Reading the interface between a minibinder and a bacterial lyase

The surface this binder covers is made mostly of loops: a stretch rich in proline and histidine, the tail of the chain, and a few neighboring residues. It belongs to the target, a bacterial protein of the dimethylsulfoniopropionate lyase family. Every structure and binding outcome here is computed, and none comes from an experiment.

Target sequence: MKKDIKYSVEVKDGYAFKGVGGLVIRTIHPEVNGSDQLGMGVVYMYPGEELPPHSHFNEEAYFILSGEGYMTVDDEEIELKKNLSVYMPAESVHYTKNTGNEPLIFICALSPAPIAK

Starting binder sequence: RTKEEIKEEMLKIMKEAREEFRRTGDFSIYDKYEKKLEEIEKEVGDDEELKWLVNHNEDDLELFFRVNQ

Co-folded model of the target and the binder:
Amino acid sequence: MKKDIKYSVEVKDGYAFKGVGGLVIRTIHPEVNGSDQLGMGVVYMYPGEELPPHSHFNEEAYFILSGEGYMTVDDEEIELKKNLSVYMPAESVHYTKNTGNEPLIFICALSPAPIAK
Amino acid sequence: RTKEEIKEEMLKIMKEAREEFRRTGDFSIYDKYEKKLEEIEKEVGDDEELKWLVNHNEDDLELFFRVNQ
């Protein structure tokens, strides 16, 4: 089967949507760039916004680009800061909050890619 | 019941679904747990955060059963 793969995607060309935890821009996804298993995007979480505790089959990682925040991953409490990586194992319960006064901006990566809605 | 109680119930539903499937291998339990989430969907009405969680959990349930086929 021939794939239409985009090997690079600028944020402006990603699929943007607003969720309860902020603005999400998908750049790597089967329906965006033609990836197979990988999902990746950028999240902009504004002051006071939060993602409630939730879990999913996918493994997930964040990489913090800027801002301040707080997470829990199961029983682990994590202070978010620039250049921090966070790993969320499959089915872990995790919670994220912007605790600063500036946007919390991070890369999110998942395997497998999330279901498109 | 409270918003926090509903959130905890959804976490419990997802945990129970995974555990029951791992124990039994029974794909038909998908319908049981999907119905539990549908009942919560009716309860939460227009609450934006709870609607997000319901939709999230419905998607995750589908993904879990799809990958375990």
């Amino acid at each position: 089967m021939k794939k239409d793969i985009k090997y690079s995607v600028e944020v402006k060309d990603g699929y943007a949507f607003k969720g309860v935890g902020g603005l999400v821009i998908r750049t790597i996804h089967p329906e965006v760039n033609g990836s197979d298993q990988l999902g990746m995007g950028v999240v902009y979480m504004y002051p006071g916004e939060e993602l409630p505790p939730h879990s999913h089959f996918n493994e997930e990682a964040y990489f913090i680009l800027s801002g301040e925040g707080y997470m829990t991953v199961d029983d682990e409490e994590i202070e978010l800061k620039k250049n921090l990586s966070v790993y969320m194992p499959a089915e872990s319960v995790h919670y994220t909050k912007n605790t600063g006064n500036e946007p919390l901006i991070f890369i999110c990566a998942l395997s497998p890619a999330p279901i498109a809605k | 019941r409270t918003k926090e109680e509903i959130k905890e119930e959804m976490l419990k539903i997802m945990k129970e679904a995974r555990e029951e499937f791992r124990r039994t291998g029974d794909f038909s339990i998908y319908d049981k747990y999907e119905k539990k989430l549908e009942e919560i969907e009716k309860e939460v009405g227009d609450d934006e955060e709870l609607k997000w969680l319901v939709n999230h959990n419905e998607d995750d349930l589908e993904l879990f059963f799809r990958v375990n086929q």

The binder is helical and 69 residues long. Its third helix runs from the target's Val20 and Pro52 past Phe57 to Ile115, while its first helix meets the target's Pro53, His54, Ser55, Glu91 and Val93. Each variant is built on and compared with the template, the best design so far. Substitutions are always in the binder.

The first variant changes tryptophan 52 to leucine and valine 67 to isoleucine. Trp52 lies against the target's Val20, Leu51, Pro52 and His54, and Val67 against its Phe57. The variant scores below the template, with no reliable placement on the target. Leucine may be too small to cover the patch that the broad indole ring spans, though Ile67 could also contribute.

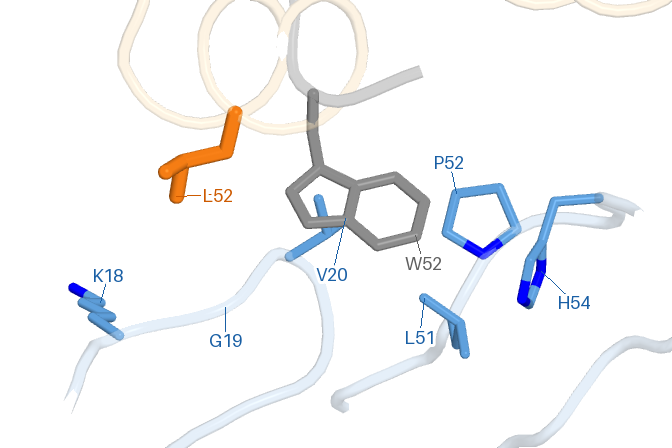
Tryptophan 52 to leucine near Val20, Leu51, Pro52 and His54, with the old side chain gray, the new one orange and target residues blue. Here and below, any dashes link polar atoms that lie close in one sampled model; the text counts only contacts that most of the models share.

Next come methionine 14 to leucine, aspartate 59 to alanine and aspartate 60 to valine. Met14 grazes the target's Ser55, Asp59 touches its Ile115, and Asp60 meets its His56 and hydrogen-bonds to its Phe57 backbone. Predicted affinity is lower, and the binding position is uncertain. Valine's side chain cannot make that hydrogen bond, which is one plausible cause.

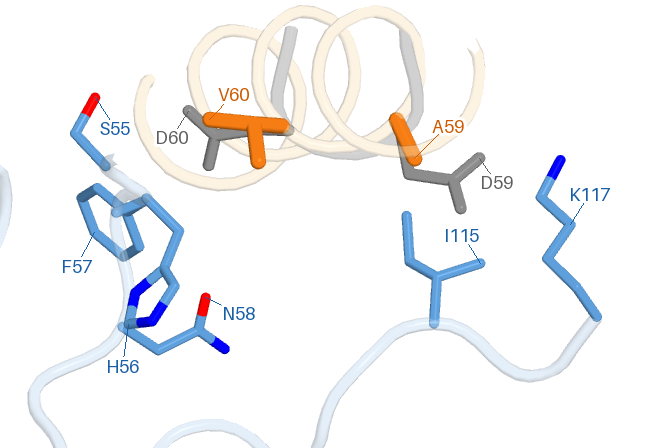
Aspartate 59 to alanine and aspartate 60 to valine, overlaid on the template's pose near the target's His56, Phe57 and Ile115.

Leucine 63 to aspartate is paired with valine 67 to tyrosine. Both original residues touch the target's Phe57, and Leu63 also reaches its Pro112 and Ile115. This variant is far more likely to bind, by the model, and becomes the template. Asp63 sits against the target's Phe57, Pro114, Ile115 and Ala116, hydrogen-bonding to the backbone of the last two. Tyr67 covers the target's Phe57, Pro112 and Ile115 and hydrogen-bonds to its Ala113 backbone. The binder's Asp59 and Arg66 also gain contacts with this tail. A loop leaves backbone groups free for polar partners, and the pair probably exploits that, though their shares cannot be separated.

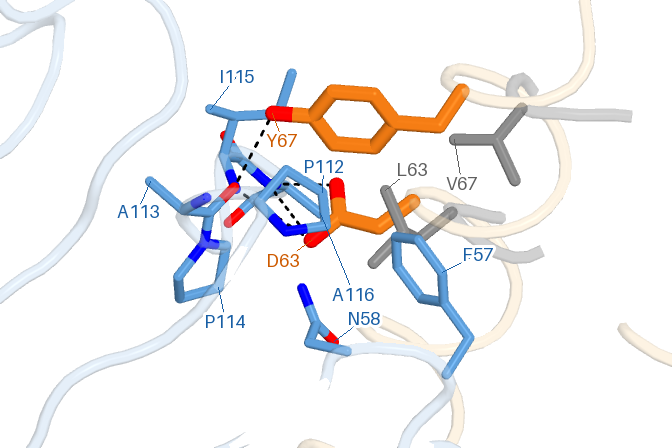
Leucine 63 to aspartate and valine 67 to tyrosine beside the target's Phe57 and Pro112 through Ala116.

Aspartate 31 to glutamate comes with aspartate 59 to asparagine. Asp31, in the second helix, has no lasting target contact, while Asp59 now touches the target's Ala116. Predicted affinity is higher, and both substitutions are kept. Asn59 still meets Ala116, Glu31 stays off the interface, and the binder's Arg18 loses its hydrogen bond to the target's Ser55. These contacts do not explain the gain.

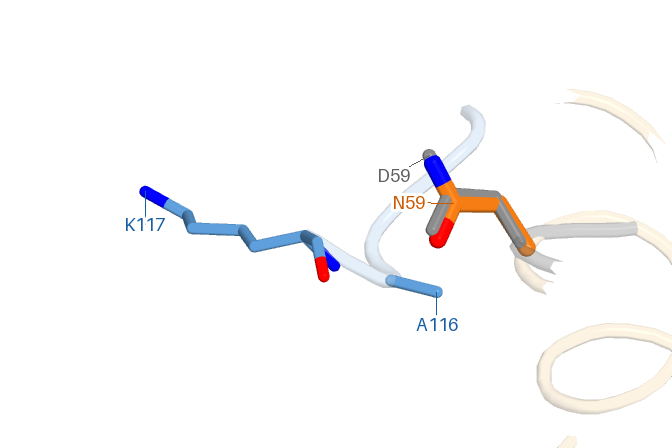
Aspartate 59 to asparagine near the target's Ala116 and Lys117.

Another variant changes isoleucine 6 to leucine, lysine 7 to methionine and glutamate 49 to glutamine. Of these, only Glu49 has a steady contact, with the target's Pro52. The variant scores above the template and replaces it. Leu6 stays clear of the target, Met7 rests on its Pro53, and Gln49 keeps Pro52 while hydrogen-bonding to its Glu50. The binder's Arg18 regains its bond to Ser55. Replacing an acid near Glu50 with an amide plausibly relieves repulsion, and methionine's nonpolar chain may also help.

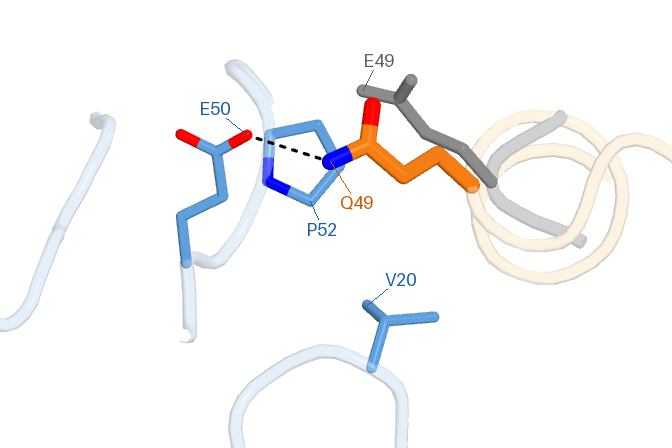
Glutamate 49 to glutamine near the target's Val20, Glu50 and Pro52.

Asparagine 59 to leucine, glutamate 62 to aspartate and tyrosine 67 to phenylalanine all face the target's tail. There Asn59 touches Ala116 and Lys117, Glu62 touches Ala116, and Tyr67 bonds to Ala113. Predicted affinity is much lower, and no dependable complex emerges. Phenylalanine lacks the hydroxyl for that bond, a possible reason among three simultaneous changes.

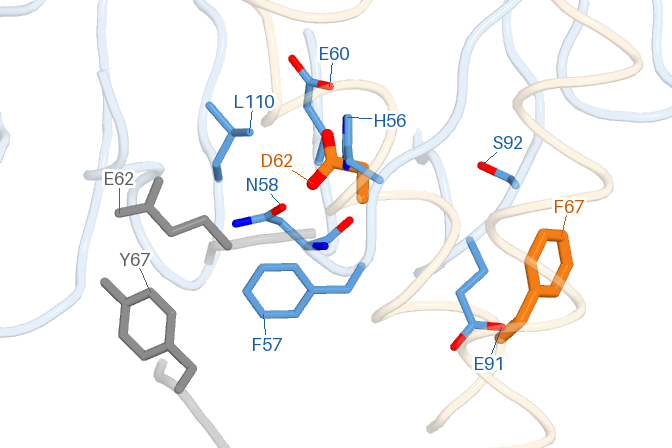
Tyrosine 67 to phenylalanine and glutamate 62 to aspartate, overlaid on the template's pose with the target's His56, Phe57 and Asn58.

Methionine 10 to valine and lysine 51 to glutamine alter residues without steady target contacts. The variant scores far below the template. Neither new residue engages the target, but the binder's Gln49 and Leu53 lose the target's Pro52, Met7 picks it up, and Asp63 loses the target's Pro114. The effect seems indirect, perhaps because valine suits a helix poorly.

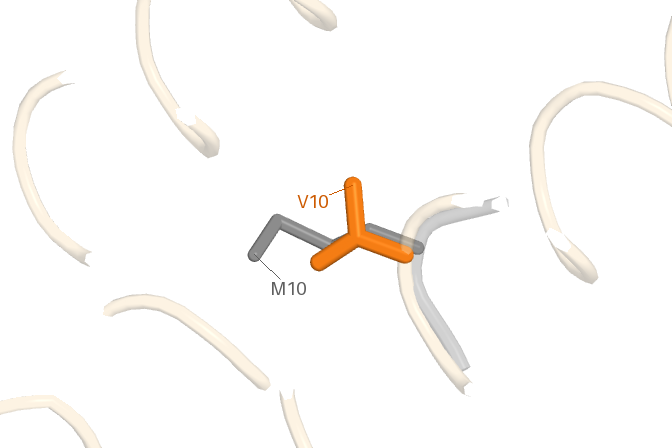
Methionine 10 to valine, with no target residue near enough to draw.

Arginine 18 to tyrosine is combined with arginine 66 to proline. Arg18 hydrogen-bonds to the target's Ser55 and forms a salt bridge with its Glu91, while Arg66 leans on its Ile115. The variant is much less likely to bind, by the model, and its placement is unresolved. Tyrosine removes a positive charge and proline disrupts helices, so either could be responsible.

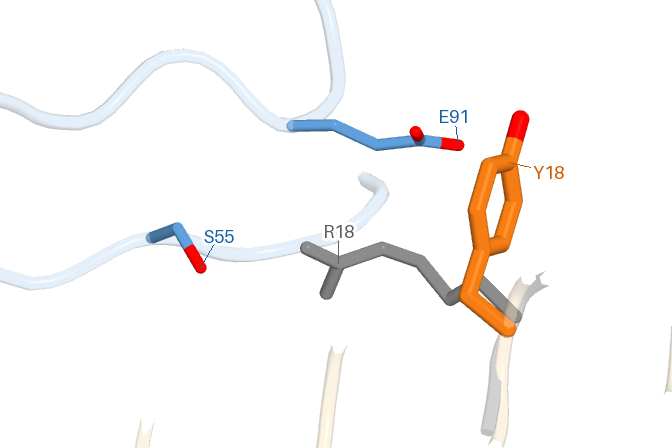
Arginine 18 to tyrosine, overlaid on the template's pose near the target's Ser55 and Glu91.

Arginine 18 to histidine, glutamine 49 to tyrosine and glutamate 62 to serine replace partners of the target's Glu91, Glu50 and Ala116, respectively. Predicted affinity falls far lower, without a trustworthy structure for the complex. Histidine, short and mostly neutral, is probably a poor stand-in at the salt bridge, although the other substitutions may matter too.

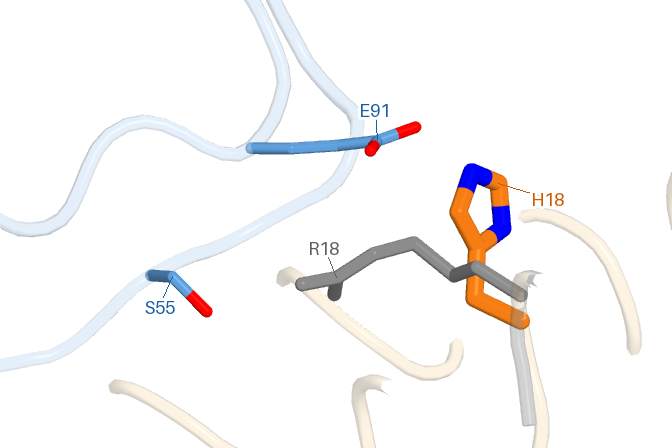
Arginine 18 to histidine, overlaid on the template's pose beside the target's Ser55 and Glu91.

Asparagine 57 to serine accompanies glutamate 62 to arginine. Asn57 brushes the target's Ser55, and Glu62 touches its Ala116. This pair scores below the template. Arg62 keeps Ala116, but Ser57 has no steady contact, and the binder's Arg18, Leu53 and Arg66 lose interactions with the target's Ser55, Pro52 and Ile115, respectively. The helices may have shifted a little.

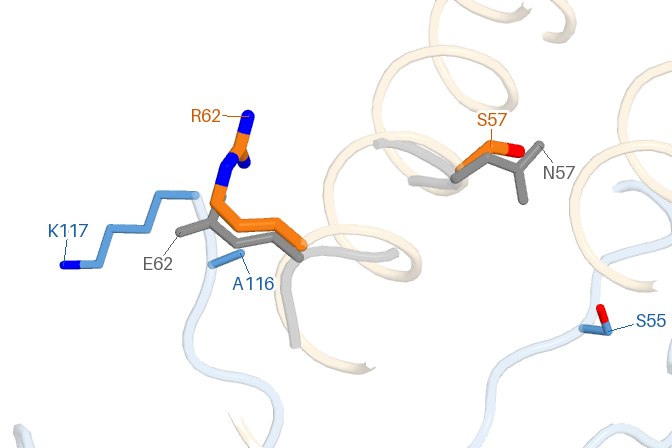
Glutamate 62 to arginine and asparagine 57 to serine, with the target's Ser55, Ala116 and Lys117.

Then come leucine 53 to phenylalanine and asparagine 59 to threonine. Leu53 nestles against the target's Pro52 and His54, and Asn59 against its Ala116 and Lys117. Predicted affinity is much lower. Thr59 preserves its contacts, but Phe53 keeps only His54. The binder's Met7 and Arg66 lose their contacts, and Gln49 its hydrogen bond. The larger ring may unseat the helix.

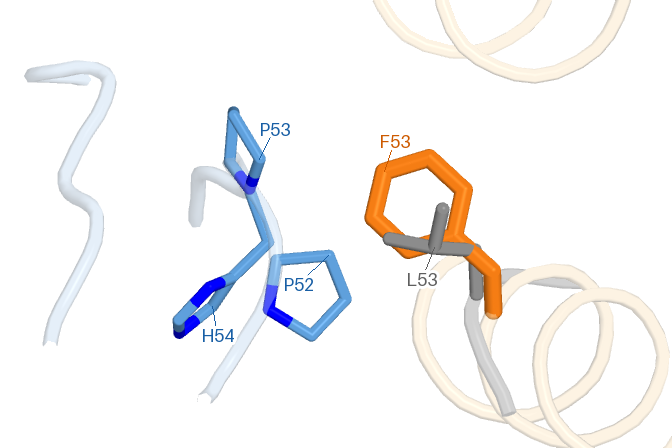
Leucine 53 to phenylalanine beside the target's Pro52, Pro53 and His54.

Glutamate 9 to aspartate is paired with glutamate 62 to arginine. Glu9 is off the interface, while Glu62 meets the target's Ala116. The variant scores about level with the template, which stays. Arg62 holds that contact, Asp9 makes none, and the binder's Arg18 loses its bond to the target's Ser55. Position 62 apparently tolerates charge reversal, which points to Ser57 as the likelier cause of the earlier decline with Arg62.

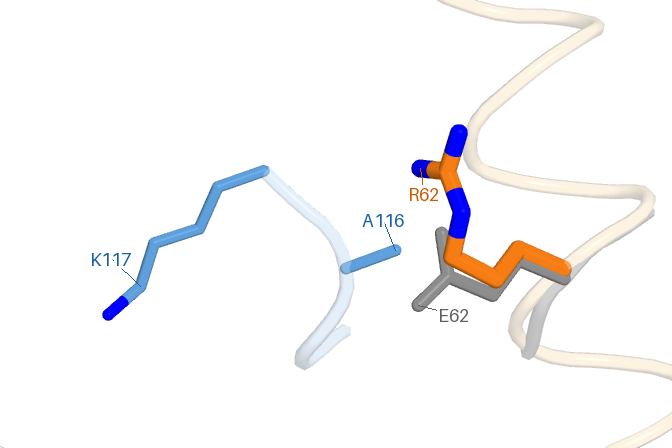
Glutamate 62 to arginine near the target's Ala116 and Lys117.

Tryptophan 52 to valine and aspartate 63 to valine replace the ring over the target's Val20, Leu51, Pro52 and His54 and the acid bonded to its tail. The variant is far less likely to bind, by the model, and finds no convincing position. Valine offers neither a broad face nor side-chain hydrogen bonds, so both sites probably suffer.

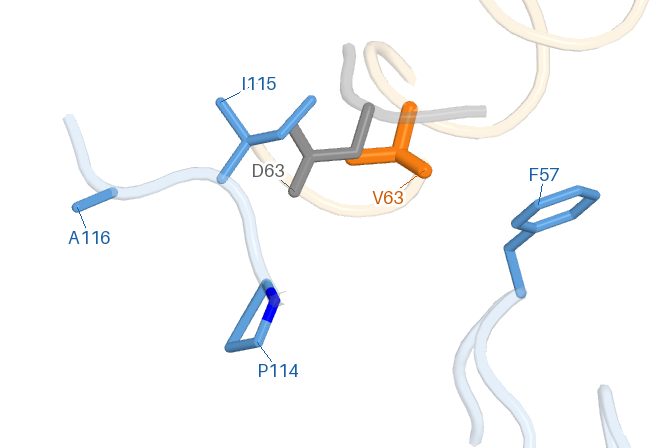
Aspartate 63 to valine near the target's Phe57, Pro114, Ile115 and Ala116.

Methionine 14 to arginine comes with aspartate 63 to glycine. Met14 skims the target's Ser55, and Asp63 bonds to its Ile115 and Ala116 backbone. The result scores well below the template. Arg14 gains a hydrogen bond to Ser55 and a salt bridge with the target's Glu91, but the binder's Arg18 and Arg22 lose those respective interactions, and Leu11 loses the target's His54. Gly63 only grazes the target's Phe57 and Ile115. Arg14 seems to displace its neighbors while glycine releases the tail.

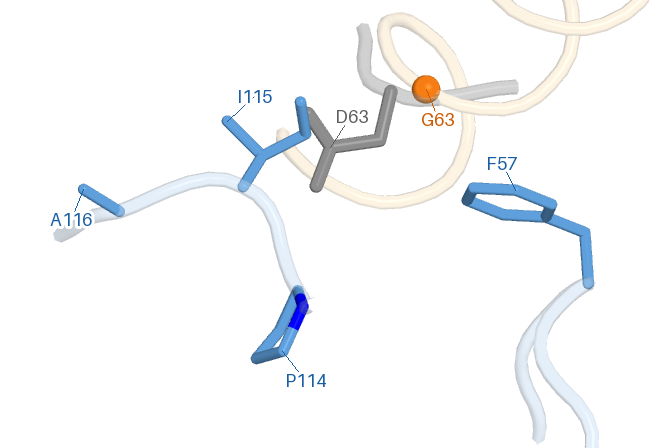
Aspartate 63 to glycine beside the target's Phe57, Pro114, Ile115 and Ala116.

Arginine 18 to glutamine, arginine 22 to glutamate and glutamate 48 to asparagine come together. Both arginines form salt bridges with the target's Glu91, and Glu48 brushes its Val20. Predicted affinity is far lower, with no clear binding arrangement. Removing the positive charges and adding an acid likely turns attraction to Glu91 into repulsion.

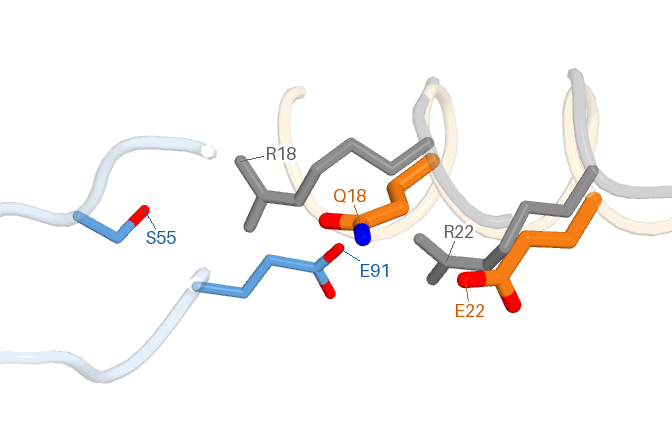
Arginine 18 to glutamine and arginine 22 to glutamate, overlaid on the template's pose near the target's Ser55 and Glu91.

Asparagine 57 to aspartate, glutamate 62 to aspartate and phenylalanine 64 to glutamate change residues that meet the target's Ser55, Ala116 and Phe57, respectively. The variant scores far below the template and cannot be placed reliably. Trading an aromatic partner of Phe57 for a charge is a plausible cause.

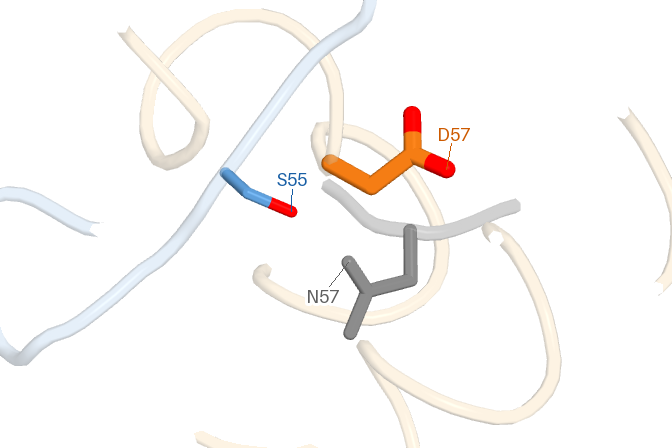
Asparagine 57 to aspartate, overlaid on the template's pose near the target's Ser55.

Arginine 18 to glutamate and aspartate 63 to phenylalanine replace partners of the target's Glu91 and tail backbone. By the model, this variant is much less likely to bind, and its position is doubtful. Glu18 would face a like charge, and Phe63 cannot supply aspartate's hydrogen bonds.

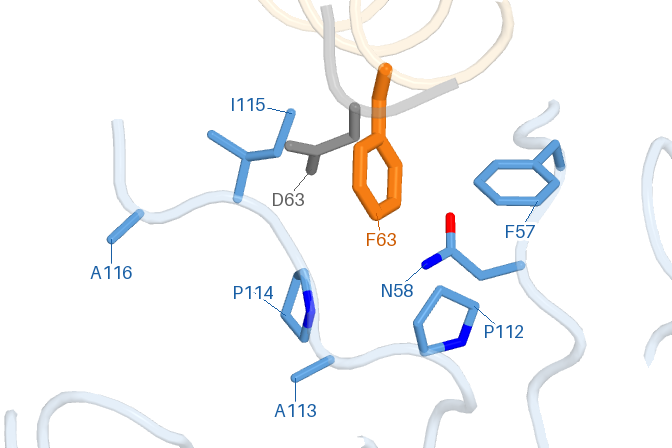
Aspartate 63 to phenylalanine near the target's Phe57 and Pro112 through Ala116.

Asparagine 57 to arginine joins tyrosine 67 to histidine. Asn57 lightly meets the target's Ser55, while Tyr67 covers its Phe57, Pro112 and Ile115 and bonds to its Ala113. Predicted affinity is much lower, and the complex is poorly defined. Histidine may not reach Ala113, or arginine may crowd Ser55.

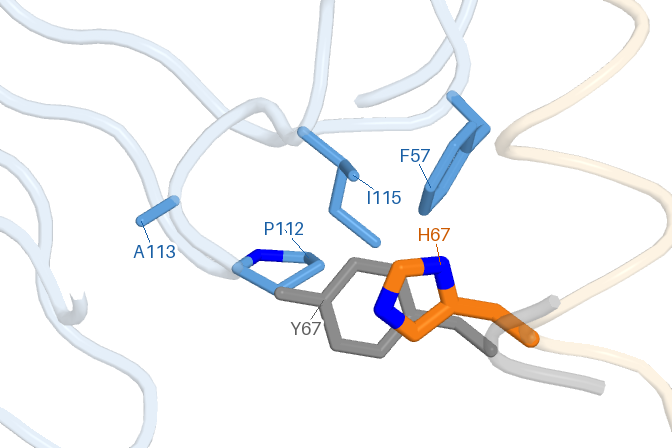
Tyrosine 67 to histidine near the target's Phe57, Pro112, Ala113 and Ile115.

Methionine 7 to lysine, asparagine 59 to aspartate and aspartate 63 to leucine restore starting residues. Met7 touches the target's Pro53, while Asn59 and Asp63 hold its tail. The variant scores far below the template. Lys7 only brushes the target's Pro52, Asp59 forms a salt bridge with its Lys117, and Leu63 meets its Phe57, Pro112 and Ile115 without hydrogen bonds. The binder's Tyr67 bonds to the target's Gln37 instead of Ala113, and Glu62 and Arg66 lose the tail. This suggests that Asp63 holds the tail in place for its neighbors.

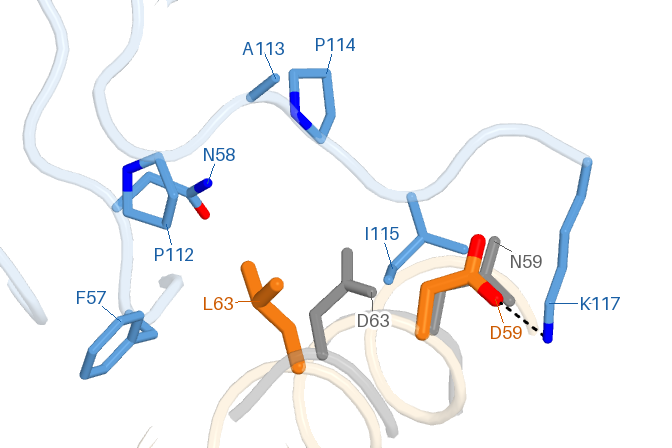
Aspartate 63 to leucine and asparagine 59 to aspartate near the target's Phe57, Pro112, Ile115 and Lys117.

The best design overall is the fifth variant, carrying Leu6, Met7, Glu31, Gln49, Asn59, Asp63 and Tyr67. Its predicted affinity is far higher than the starting binder's, and its interface is modelled with confidence.

Final binder sequence: RTKEELMEEMLKIMKEAREEFRRTGDFSIYEKYEKKLEEIEKEVGDDEQLKWLVNHNENDLEDFFRYNQ

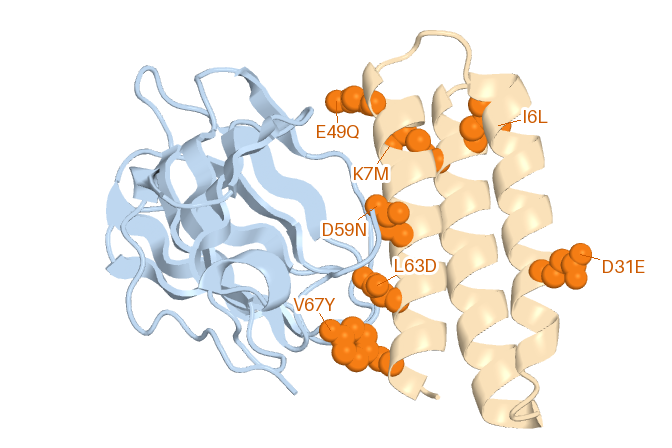
The final complex, with the target pale blue, the binder pale orange and side chains that differ from the start as orange spheres.

Because substitutions always come in groups, preferences at single positions are inferences. At the target's tail, the predictions favor side chains that bond to backbone: aspartate at binder position 63 and tyrosine at 67. Around the target's Phe57 they favor the binder's Asp60 for the backbone and Phe64 for the ring. The target's patch around Pro52 and His54 suits the binder's broad Trp52 and its Leu53, with Met7, Leu11 and His56 alongside. The target's acids call for arginines at 18 and 22 facing Glu91, and a neutral amide at 49 facing Glu50. Position 62 accepts either glutamate or arginine. The predictions argue against nonpolar residues or glycine at 63, smaller side chains at 52 and 67, extra bulk at 53, acids facing Glu91, and proline in the third helix.